Antibody replacements against a Terriglobia copper-binding protein

The target is a copper-binding protein from Terriglobia: MRSLVPSLLFLLVASGCQRNPLPQPVKEYRMSGEIVSMDAKSQTATVKHGKIDGWMEAMTMEYPVKDQQEFAKLKVGKKIQAKILVQGMDYWIAAASEDK

The starting antibody Fv, numbered sequentially along each chain, is: VH: QVQLQQSDAELVKPGASVKISCKASGYTFTDYPIHWAKQKPEQGLEWIGYIYPDDGDTKYNEKFKGKATLTADKSSSTAYMQLNSLTSEDSAVYFCKRRFFAHWGQGTTLTVSS VL: DIQMTQSPASLSVSVGETVTITCRASENKYNNLAWYQQKQGKSPQLLVYAASILADGVPSRFSGSGSGTQYSLKINSLQSEDFGSYYCQHVSSKPLTFGGGTRLEIK

Modelled complex:
Amino acid sequence: MRSLVPSLLFLLVASGCQRNPLPQPVKEYRMSGEIVSMDAKSQTATVKHGKIDGWMEAMTMEYPVKDQQEFAKLKVGKKIQAKILVQGMDYWIAAASEDK
Amino acid sequence: QVQLQQSDAELVKPGASVKISCKASGYTFTDYPIHWAKQKPEQGLEWIGYIYPDDGDTKYNEKFKGKATLTADKSSSTAYMQLNSLTSEDSAVYFCKRRFFAHWGQGTTLTVSS
Amino acid sequence: DIQMTQSPASLSVSVGETVTITCRASENKYNNLAWYQQKQGKSPQLLVYAASILADGVPSRFSGSGSGTQYSLKINSLQSEDFGSYYCQHVSSKPLTFGGGTRLEIK
Repeated sequence: MRSLVPSLLFLLVASGCQRNPLPQPVKEYRMSGEIVSMDAKSQTATVKHGKIDGWMEAMTMEYPVKDQQEFAKLKVGKKIQAKILVQGMDYWIAAASEDK
Repeated sequence: QVQLQQSDAELVKPGASVKISCKASGYTFTDYPIHWAKQKPEQGLEWIGYIYPDDGDTKYNEKFKGKATLTADKSSSTAYMQLNSLTSEDSAVYFCKRRFFAHWGQGTTLTVSS
Repeated sequence: DIQMTQSPASLSVSVGETVTITCRASENKYNNLAWYQQKQGKSPQLLVYAASILADGVPSRFSGSGSGTQYSLKINSLQSEDFGSYYCQHVSSKPLTFGGGTRLEIK
């Protein structure tokens, strides 16, 4: 008699309250800059870039390039336009093309 | 979510060896090096070395050559640090970390006591 | 190899004061410098990256600045939860290179 209502309510609440972490939102930025160096082992490009509106001032910074095909397109000394993705503490070049 | 989960605290005798683990999740383990650092009580952080999990390539701070050995197991996404010939000077908290992103393990306390 | 010189080594200050901590790099190599806060018994937590960008969830009373070889972390209107140790790190160096740390204590 005592367990009828609490057991049903607990089951419903437990089913609706899964503890999967919610993904952090991904923010997108545009970057213009020149590739100063690359490291194939870590798949990173160091870019001397202008101001990235809404995120950072002009500087030279290392960026992971998560997609190997995108990384393979990059060459030291080339000026690029790039899409930067930021998710929580992670950031990377998602796509890039040479500047004309 | 990127996580680096380290093994539990160790209490060991002088002269023994210990192997501390760092299990990575939430990213492709072989894409980034794992670094290790030492912190004695009330002291700063001291870099030990790094390992690239993809090919096992390592680099050590000269101070830790012969003391620390870094390995990685790709199948379990786990990096390891073995410390040999332990003395009281090795008593510290040890951290694992990825280089570019600010992801740290929670630390493993090693106490070397006779 | 980059050497990081952090100062001061310690400070005794009161809640509400403004604190500045500095790091000097031995070389001018990219502006990817991070600042960490470490509470006793915990791992370092990121405050600032790329010299001046606050990590998510970090209060606006923290600010980072600098470029080249000179970097600063400023804490305005210090709160009781801000006491602990602070470290700079030059993120671009493959050997992790840390400043010697600054212990911030209640006066």

Every structure here, and every gain, loss or lack of change, is computed rather than measured.

What happens with threonine in place of VH Tyr52, tyrosine in place of VH Asp55, leucine in place of VL Ile53 and serine in place of VL Asp56? Predicted binding is reduced, and the starting design stays. In its CDR-H2, Tyr52 lies against target Lys41 while Asp55 pairs with that lysine's charge, and in CDR-L2, Ile53 meets target Trp55 and Met56. Losing the salt bridge may matter, but the variant cannot be placed reliably enough to tell.

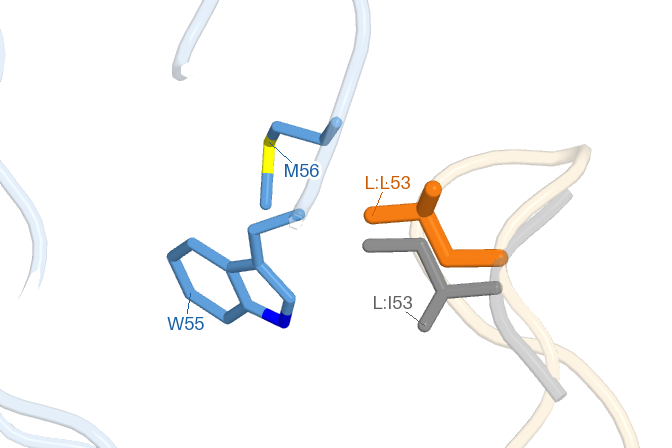
Leucine in place of VL Ile53, overlaid on the earlier pose near target Trp55 and Met56, with the old side chain gray, the new one orange and target residues blue. Only one of the repeated predictions is pictured each time, with dashes for its possible hydrogen bonds; the text follows the consensus of the predictions, so the two can differ.

How does the design fare with leucine in place of VL Tyr30 and aspartate in place of VL Asn32, both in CDR-L1? Predicted binding is essentially unchanged, and neither is kept. The smaller leucine retains tyrosine's contact with target Thr60 but not Thr46, while position 32 only grazes the target either way. The salt bridge from VH Asp57 to target Lys41 also disappears, suggesting that it is dispensable.

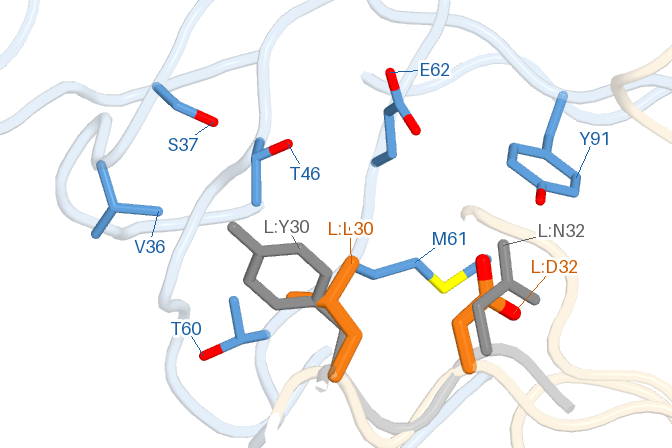
Leucine in place of VL Tyr30 and aspartate in place of VL Asn32, near target Thr46, Thr60, Met61 and Glu62.

What follows from threonine in place of VH Tyr52, glycine in place of VH Asp57, tyrosine in place of VH Phe101 and tyrosine in place of VL Asp56? The predicted effect is about neutral, so the starting design remains. VH Thr52 still touches target Lys41, but glycine gives up a salt bridge to it. In CDR-H3, Tyr101 trades target Pro64 for Met89 and a hydrogen bond to the Tyr91 backbone, while VL Tyr56 reaches target Gln24 and Gly88. Gains and losses may cancel.

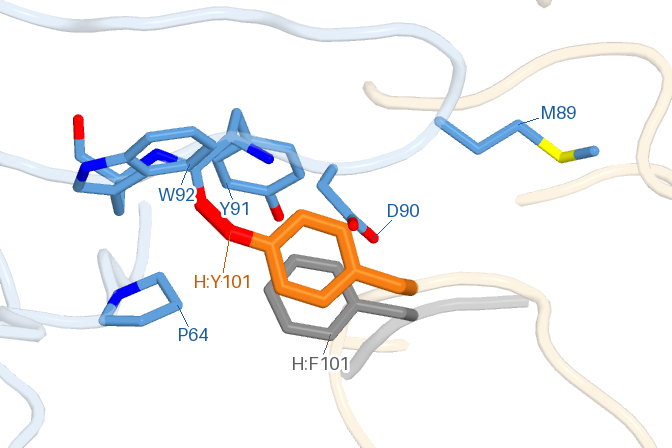
Tyrosine in place of VH Phe101, near target Pro64, Met89, Asp90 and Tyr91.

What is the effect of tyrosine in place of VH Arg98, leucine in place of VH Phe100, histidine in place of VL Tyr30 and phenylalanine in place of VL Ala50? Predicted affinity is lower, and the set is dropped. It removes the arginine that pairs with target Asp90 and the ring that rests on target Thr44 and Glu62, and adds bulk beside target Met59 and Met61. With no dependable model of the new complex, these possible causes cannot be separated.

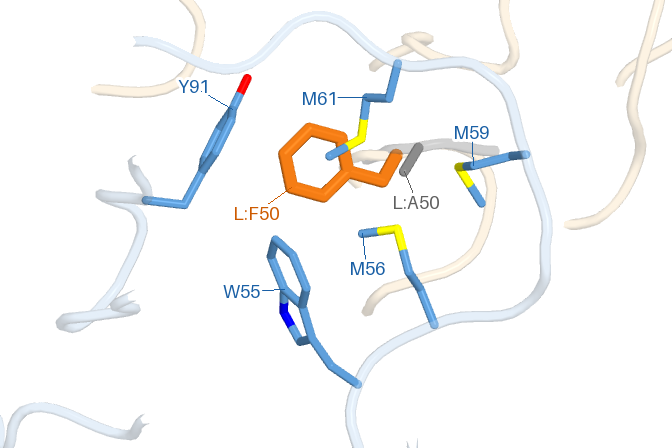
Phenylalanine in place of VL Ala50, near target Trp55, Met59, Met61 and Tyr91.

What about phenylalanine in place of VH Tyr52 and glutamine in place of VH Arg99? Predicted affinity stays about level, and the pair is not adopted. Phenylalanine keeps the contact with target Lys41 and adds Ser42, so the tyrosine hydroxyl seems unnecessary. The neutral glutamine loses arginine's salt bridge to target Glu62, which suggests that this charge pair contributes little or is offset by new packing elsewhere.

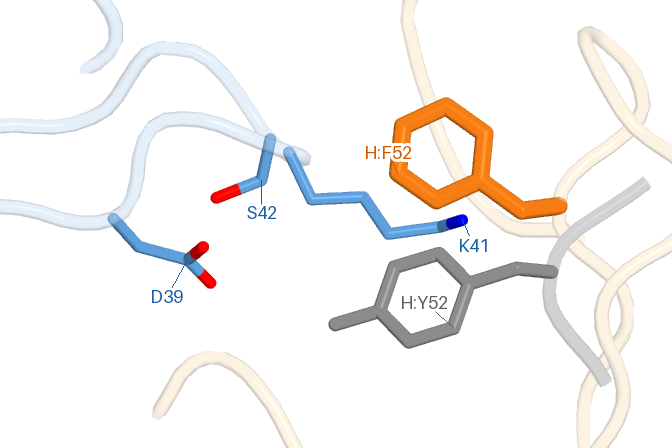
Phenylalanine in place of VH Tyr52, near target Asp39, Lys41 and Ser42.

How does a round go with tyrosine in place of VH Phe101 and, in VL, aspartate in place of Tyr49, arginine in place of Ala50 and tyrosine in place of Ser92? The predicted effect is negative, and nothing carries forward. Originally, VL framework residue Tyr49 sits against target Trp55 and Tyr91, and VL Ala50 against target Met59 and Met61. Charged groups plausibly suit this greasy patch poorly, although the variant's own contacts are uncertain.

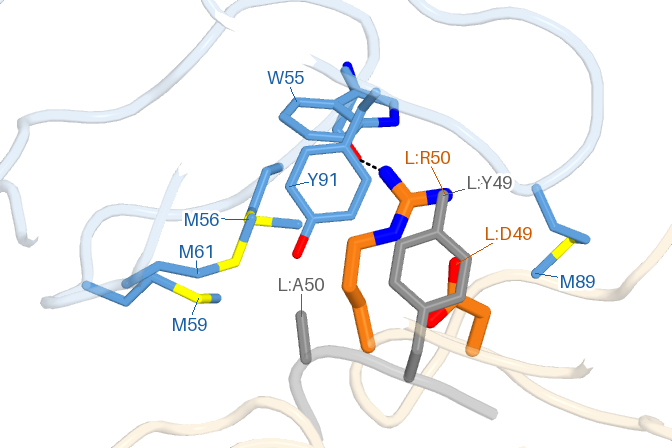
Arginine in place of VL Ala50 and aspartate in place of VL Tyr49, near target Trp55, Met59, Met61 and Tyr91.

What comes of phenylalanine in place of VH Tyr52, tyrosine in place of VH Arg99, proline in place of VH Ala102 and tryptophan in place of VL Tyr49? Predicted binding is improved, making this the best design so far. Tryptophan gives up a hydrogen bond to target Trp55, but its larger ring spans target Trp55, Tyr91 and now Met89. Proline also settles against that methionine, which alanine only brushed, and VH Tyr99 hydrogen-bonds to target Glu62. Fuller nonpolar cover of the methionine may explain the gain, though no replacement is isolated.

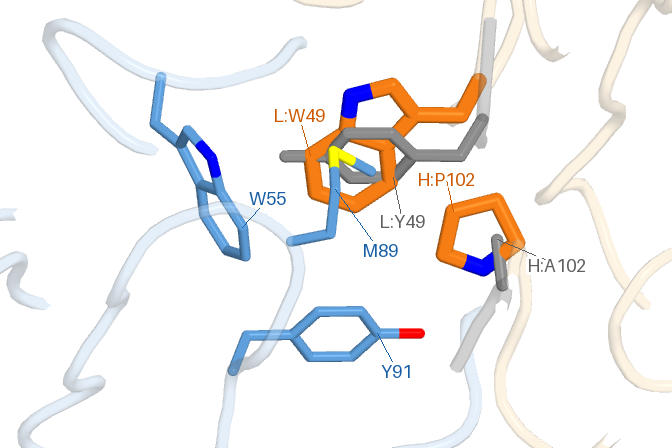
Tryptophan in place of VL Tyr49 and proline in place of VH Ala102, near target Trp55, Met89 and Tyr91.

How does this design respond to arginine in place of VH Tyr99, tyrosine in place of VH Phe100, tyrosine in place of VL Trp49 and threonine in place of VL Ser92? Its predicted affinity is lower, so all four are discarded. Two undo recent replacements, including the tryptophan that reaches target Met89, and another adds a hydroxyl to the ring lying on target Thr44, Glu62 and Pro64. Either change could be costly, but no trustworthy arrangement emerges to show which.

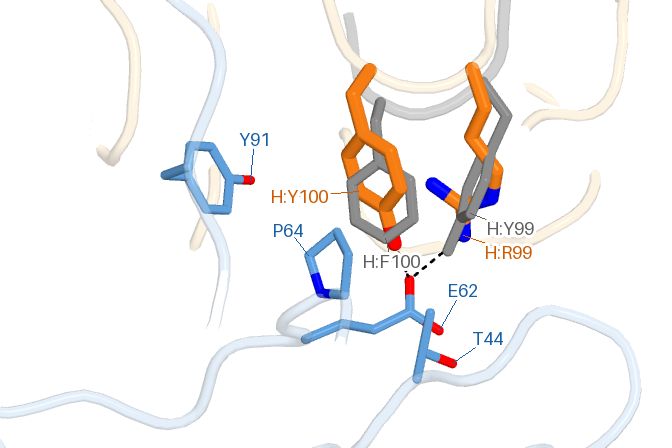
Tyrosine in place of VH Phe100 and arginine in place of VH Tyr99, near target Thr44, Glu62, Pro64 and Tyr91.

Does anything change with tryptophan in place of VH Phe101 and serine in place of VL Pro95? Predicted affinity is higher, and both are kept. Their own contacts do not explain it: tryptophan only skims target Met89 and Tyr91, and VL position 95 has no lasting contact before or after. Nearby, VL Ser93 gains hydrogen bonds to target Glu62, perhaps because removing proline lets CDR-L3 adjust.

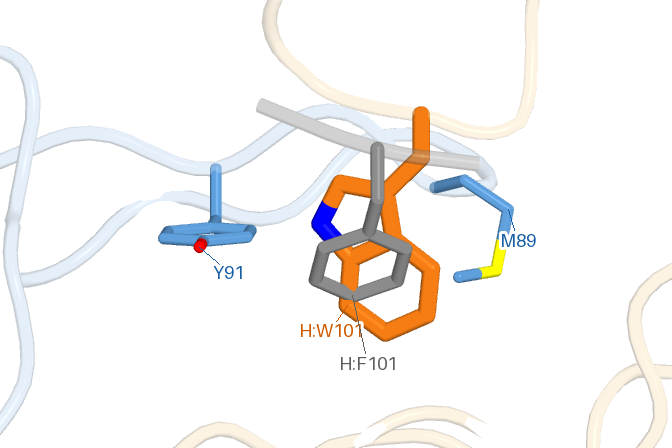
Tryptophan in place of VH Phe101, near target Met89 and Tyr91.

What results from leucine in place of VL Asn32 and tryptophan in place of VL Asp56? Predicted binding is sharply reduced, and the pair is rejected. In the best design so far, VL Asn32 touches target Met61 and hydrogen-bonds to Tyr91, whereas VL Asp56 hardly meets the target. Leucine's side chain cannot make that bond, a plausible cost, but the variant's placement is unresolved and the bulky tryptophan may share the blame.

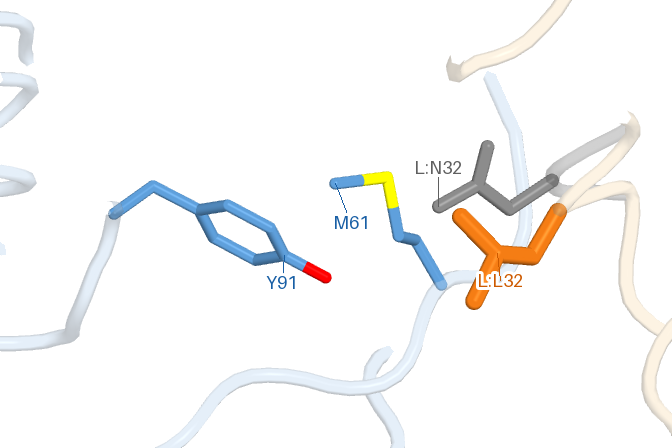
Leucine in place of VL Asn32, near target Met61 and Tyr91.

Where does the design stand with leucine in place of both VH Arg98 and VH Pro102, asparagine in place of VL Ser92 and arginine in place of VL Ser93? The predicted effect is negative, and none is retained. The new CDR-L3 arginine forms salt bridges with target Asp39 and Glu62. However, neither leucine holds a contact, so the salt bridge to target Asp90 and proline's packing against target Met89 vanish. Those CDR-H3 losses appear to outweigh the added charge pairs.

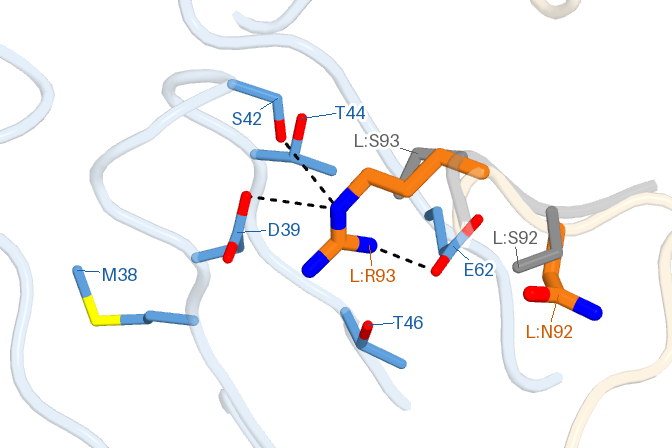
Arginine in place of VL Ser93 and asparagine in place of VL Ser92, near target Asp39, Ser42 and Glu62.

What happens with proline in place of VH Tyr99, methionine in place of VL Ile53 and serine in place of VL Val91? Predicted affinity is much higher, and this becomes the best design so far. Neither proline nor serine steadily touches the target, and methionine keeps target Trp55 while losing Met56. The gains lie elsewhere: VH Asp54 pairs with target Lys41, VL Asn31 rests against target Thr60, and VL Asn32 hydrogen-bonds to the backbone of target Glu62. The replacements may act indirectly, by reshaping the loops.

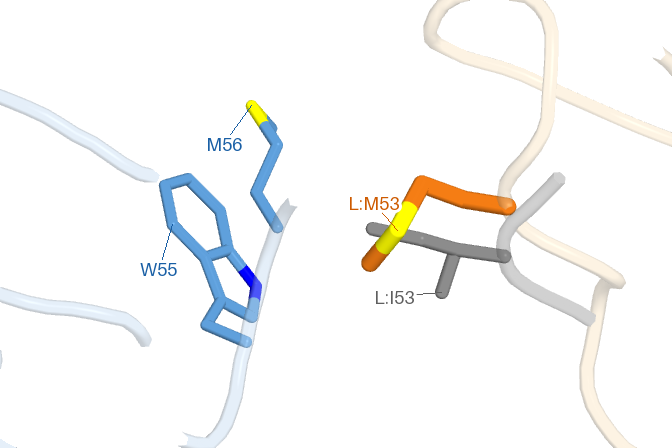
Methionine in place of VL Ile53, near target Trp55 and Met56.

How do lysine in place of VH Phe52 and arginine in place of VL Lys94 fare? Predicted binding is reduced, so both are set aside. The new lysine hydrogen-bonds to the backbone of target Lys41, but VH Asp54 and Asp55 lose their salt bridges to that residue. Arginine keeps the pairing with target Asp39 while bringing its charge close to Lys41. Crowding positive charge around the target lysine probably disrupts its acidic partners.

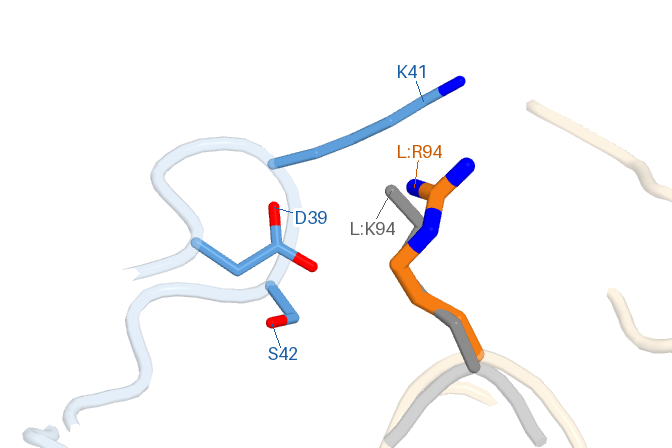
Arginine in place of VL Lys94, near target Asp39, Lys41 and Ser42.

What does a round yield with leucine in place of VH Phe100, methionine in place of VL Asn32 and tyrosine in place of VL Ala50? Predicted affinity is lower, and the best design so far stands. Phenylalanine covers target Thr44, Glu62, Pro64 and Tyr91, a surface leucine scarcely reaches. Methionine loses asparagine's hydrogen bonds to target Tyr91 and the Glu62 backbone. The new tyrosine adds packing and its own bond to target Tyr91, apparently too little to compensate.

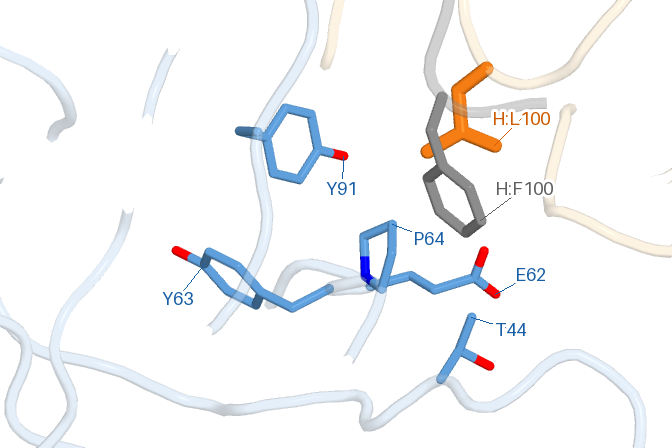
Leucine in place of VH Phe100, near target Thr44, Glu62, Pro64 and Tyr91.

What about lysine in place of VH Trp101 and valine in place of VH Pro102? The predicted effect is strongly negative, and neither is kept. Both new residues still touch target Met89, and lysine even adds a salt bridge to target Asp90, so their contacts do not explain the drop. An exposed charge pair may be a poor substitute for a broad ring, and the loop may need proline's rigidity.

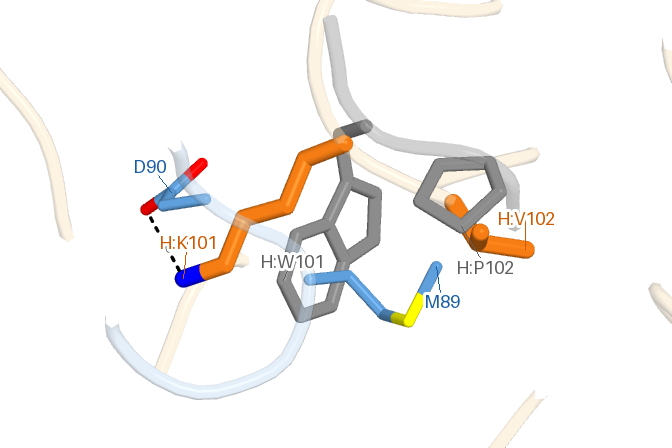
Lysine in place of VH Trp101 and valine in place of VH Pro102, near target Met89 and Asp90.

What follows from glutamine in place of VH Phe52, phenylalanine in place of VH Trp101 and phenylalanine in place of VL Leu96? Predicted binding is greatly reduced, and the set is dropped. Close packing fades to glancing contact both between VH position 52 and target Lys41 and between VH position 101 and target Met89 and Asp90. Looser contact at both sites is a likely cause, though VL Phe96, which has no stable target contact, could act indirectly.

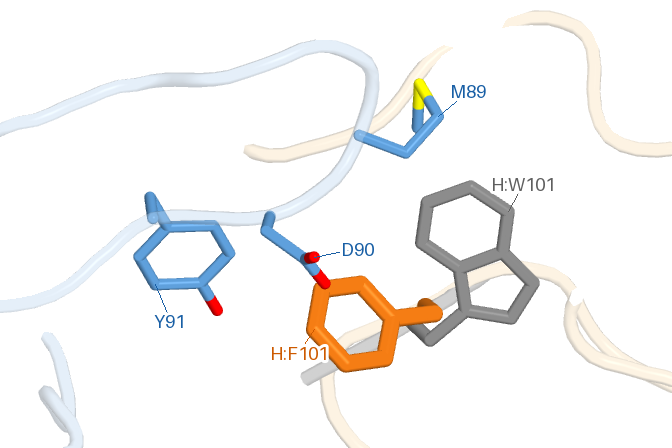
Phenylalanine in place of VH Trp101, near target Met89, Asp90 and Tyr91.

The best design overall carries VH Phe52, Pro99, Trp101 and Pro102 with VL Trp49, Met53, Ser91 and Ser95, and its predicted affinity is much higher than the starting design's: VH: QVQLQQSDAELVKPGASVKISCKASGYTFTDYPIHWAKQKPEQGLEWIGYIFPDDGDTKYNEKFKGKATLTADKSSSTAYMQLNSLTSEDSAVYFCKRPFWPHWGQGTTLTVSS VL: DIQMTQSPASLSVSVGETVTITCRASENKYNNLAWYQQKQGKSPQLLVWAASMLADGVPSRFSGSGSGTQYSLKINSLQSEDFGSYYCQHSSSKSLTFGGGTRLEIK

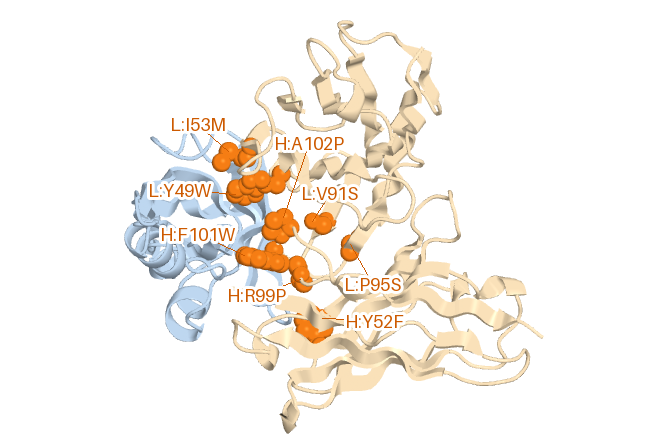
The whole final complex, with the target pale blue, the binder pale orange and side chains that differ from the start as orange spheres.

For this target, the predictions favor broad rings and nonpolar side chains across its hydrophobic surface: VH Phe100 over target Thr44, Glu62, Pro64 and Tyr91, VH Trp101 and Pro102 at target Met89, and VL Trp49 across target Trp55, Met89 and Tyr91. Around these, they favor VL Asn31 and Asn32 bonding to the target backbone, VH Arg98 opposite target Asp90, VL Lys94 opposite target Asp39, and VH Phe52, Asp54 and Asp55 around target Lys41. VH position 99 seems to need no direct contact and accepts proline.

The predictions disfavor extra positive charge near target Lys41, charges against the methionine-rich patch, smaller side chains at VH positions 100 and 101, nonpolar ones at VL position 32, and new salt bridges gained at the expense of packing. Because the replacements come in groups, each preference for a single position remains an inference.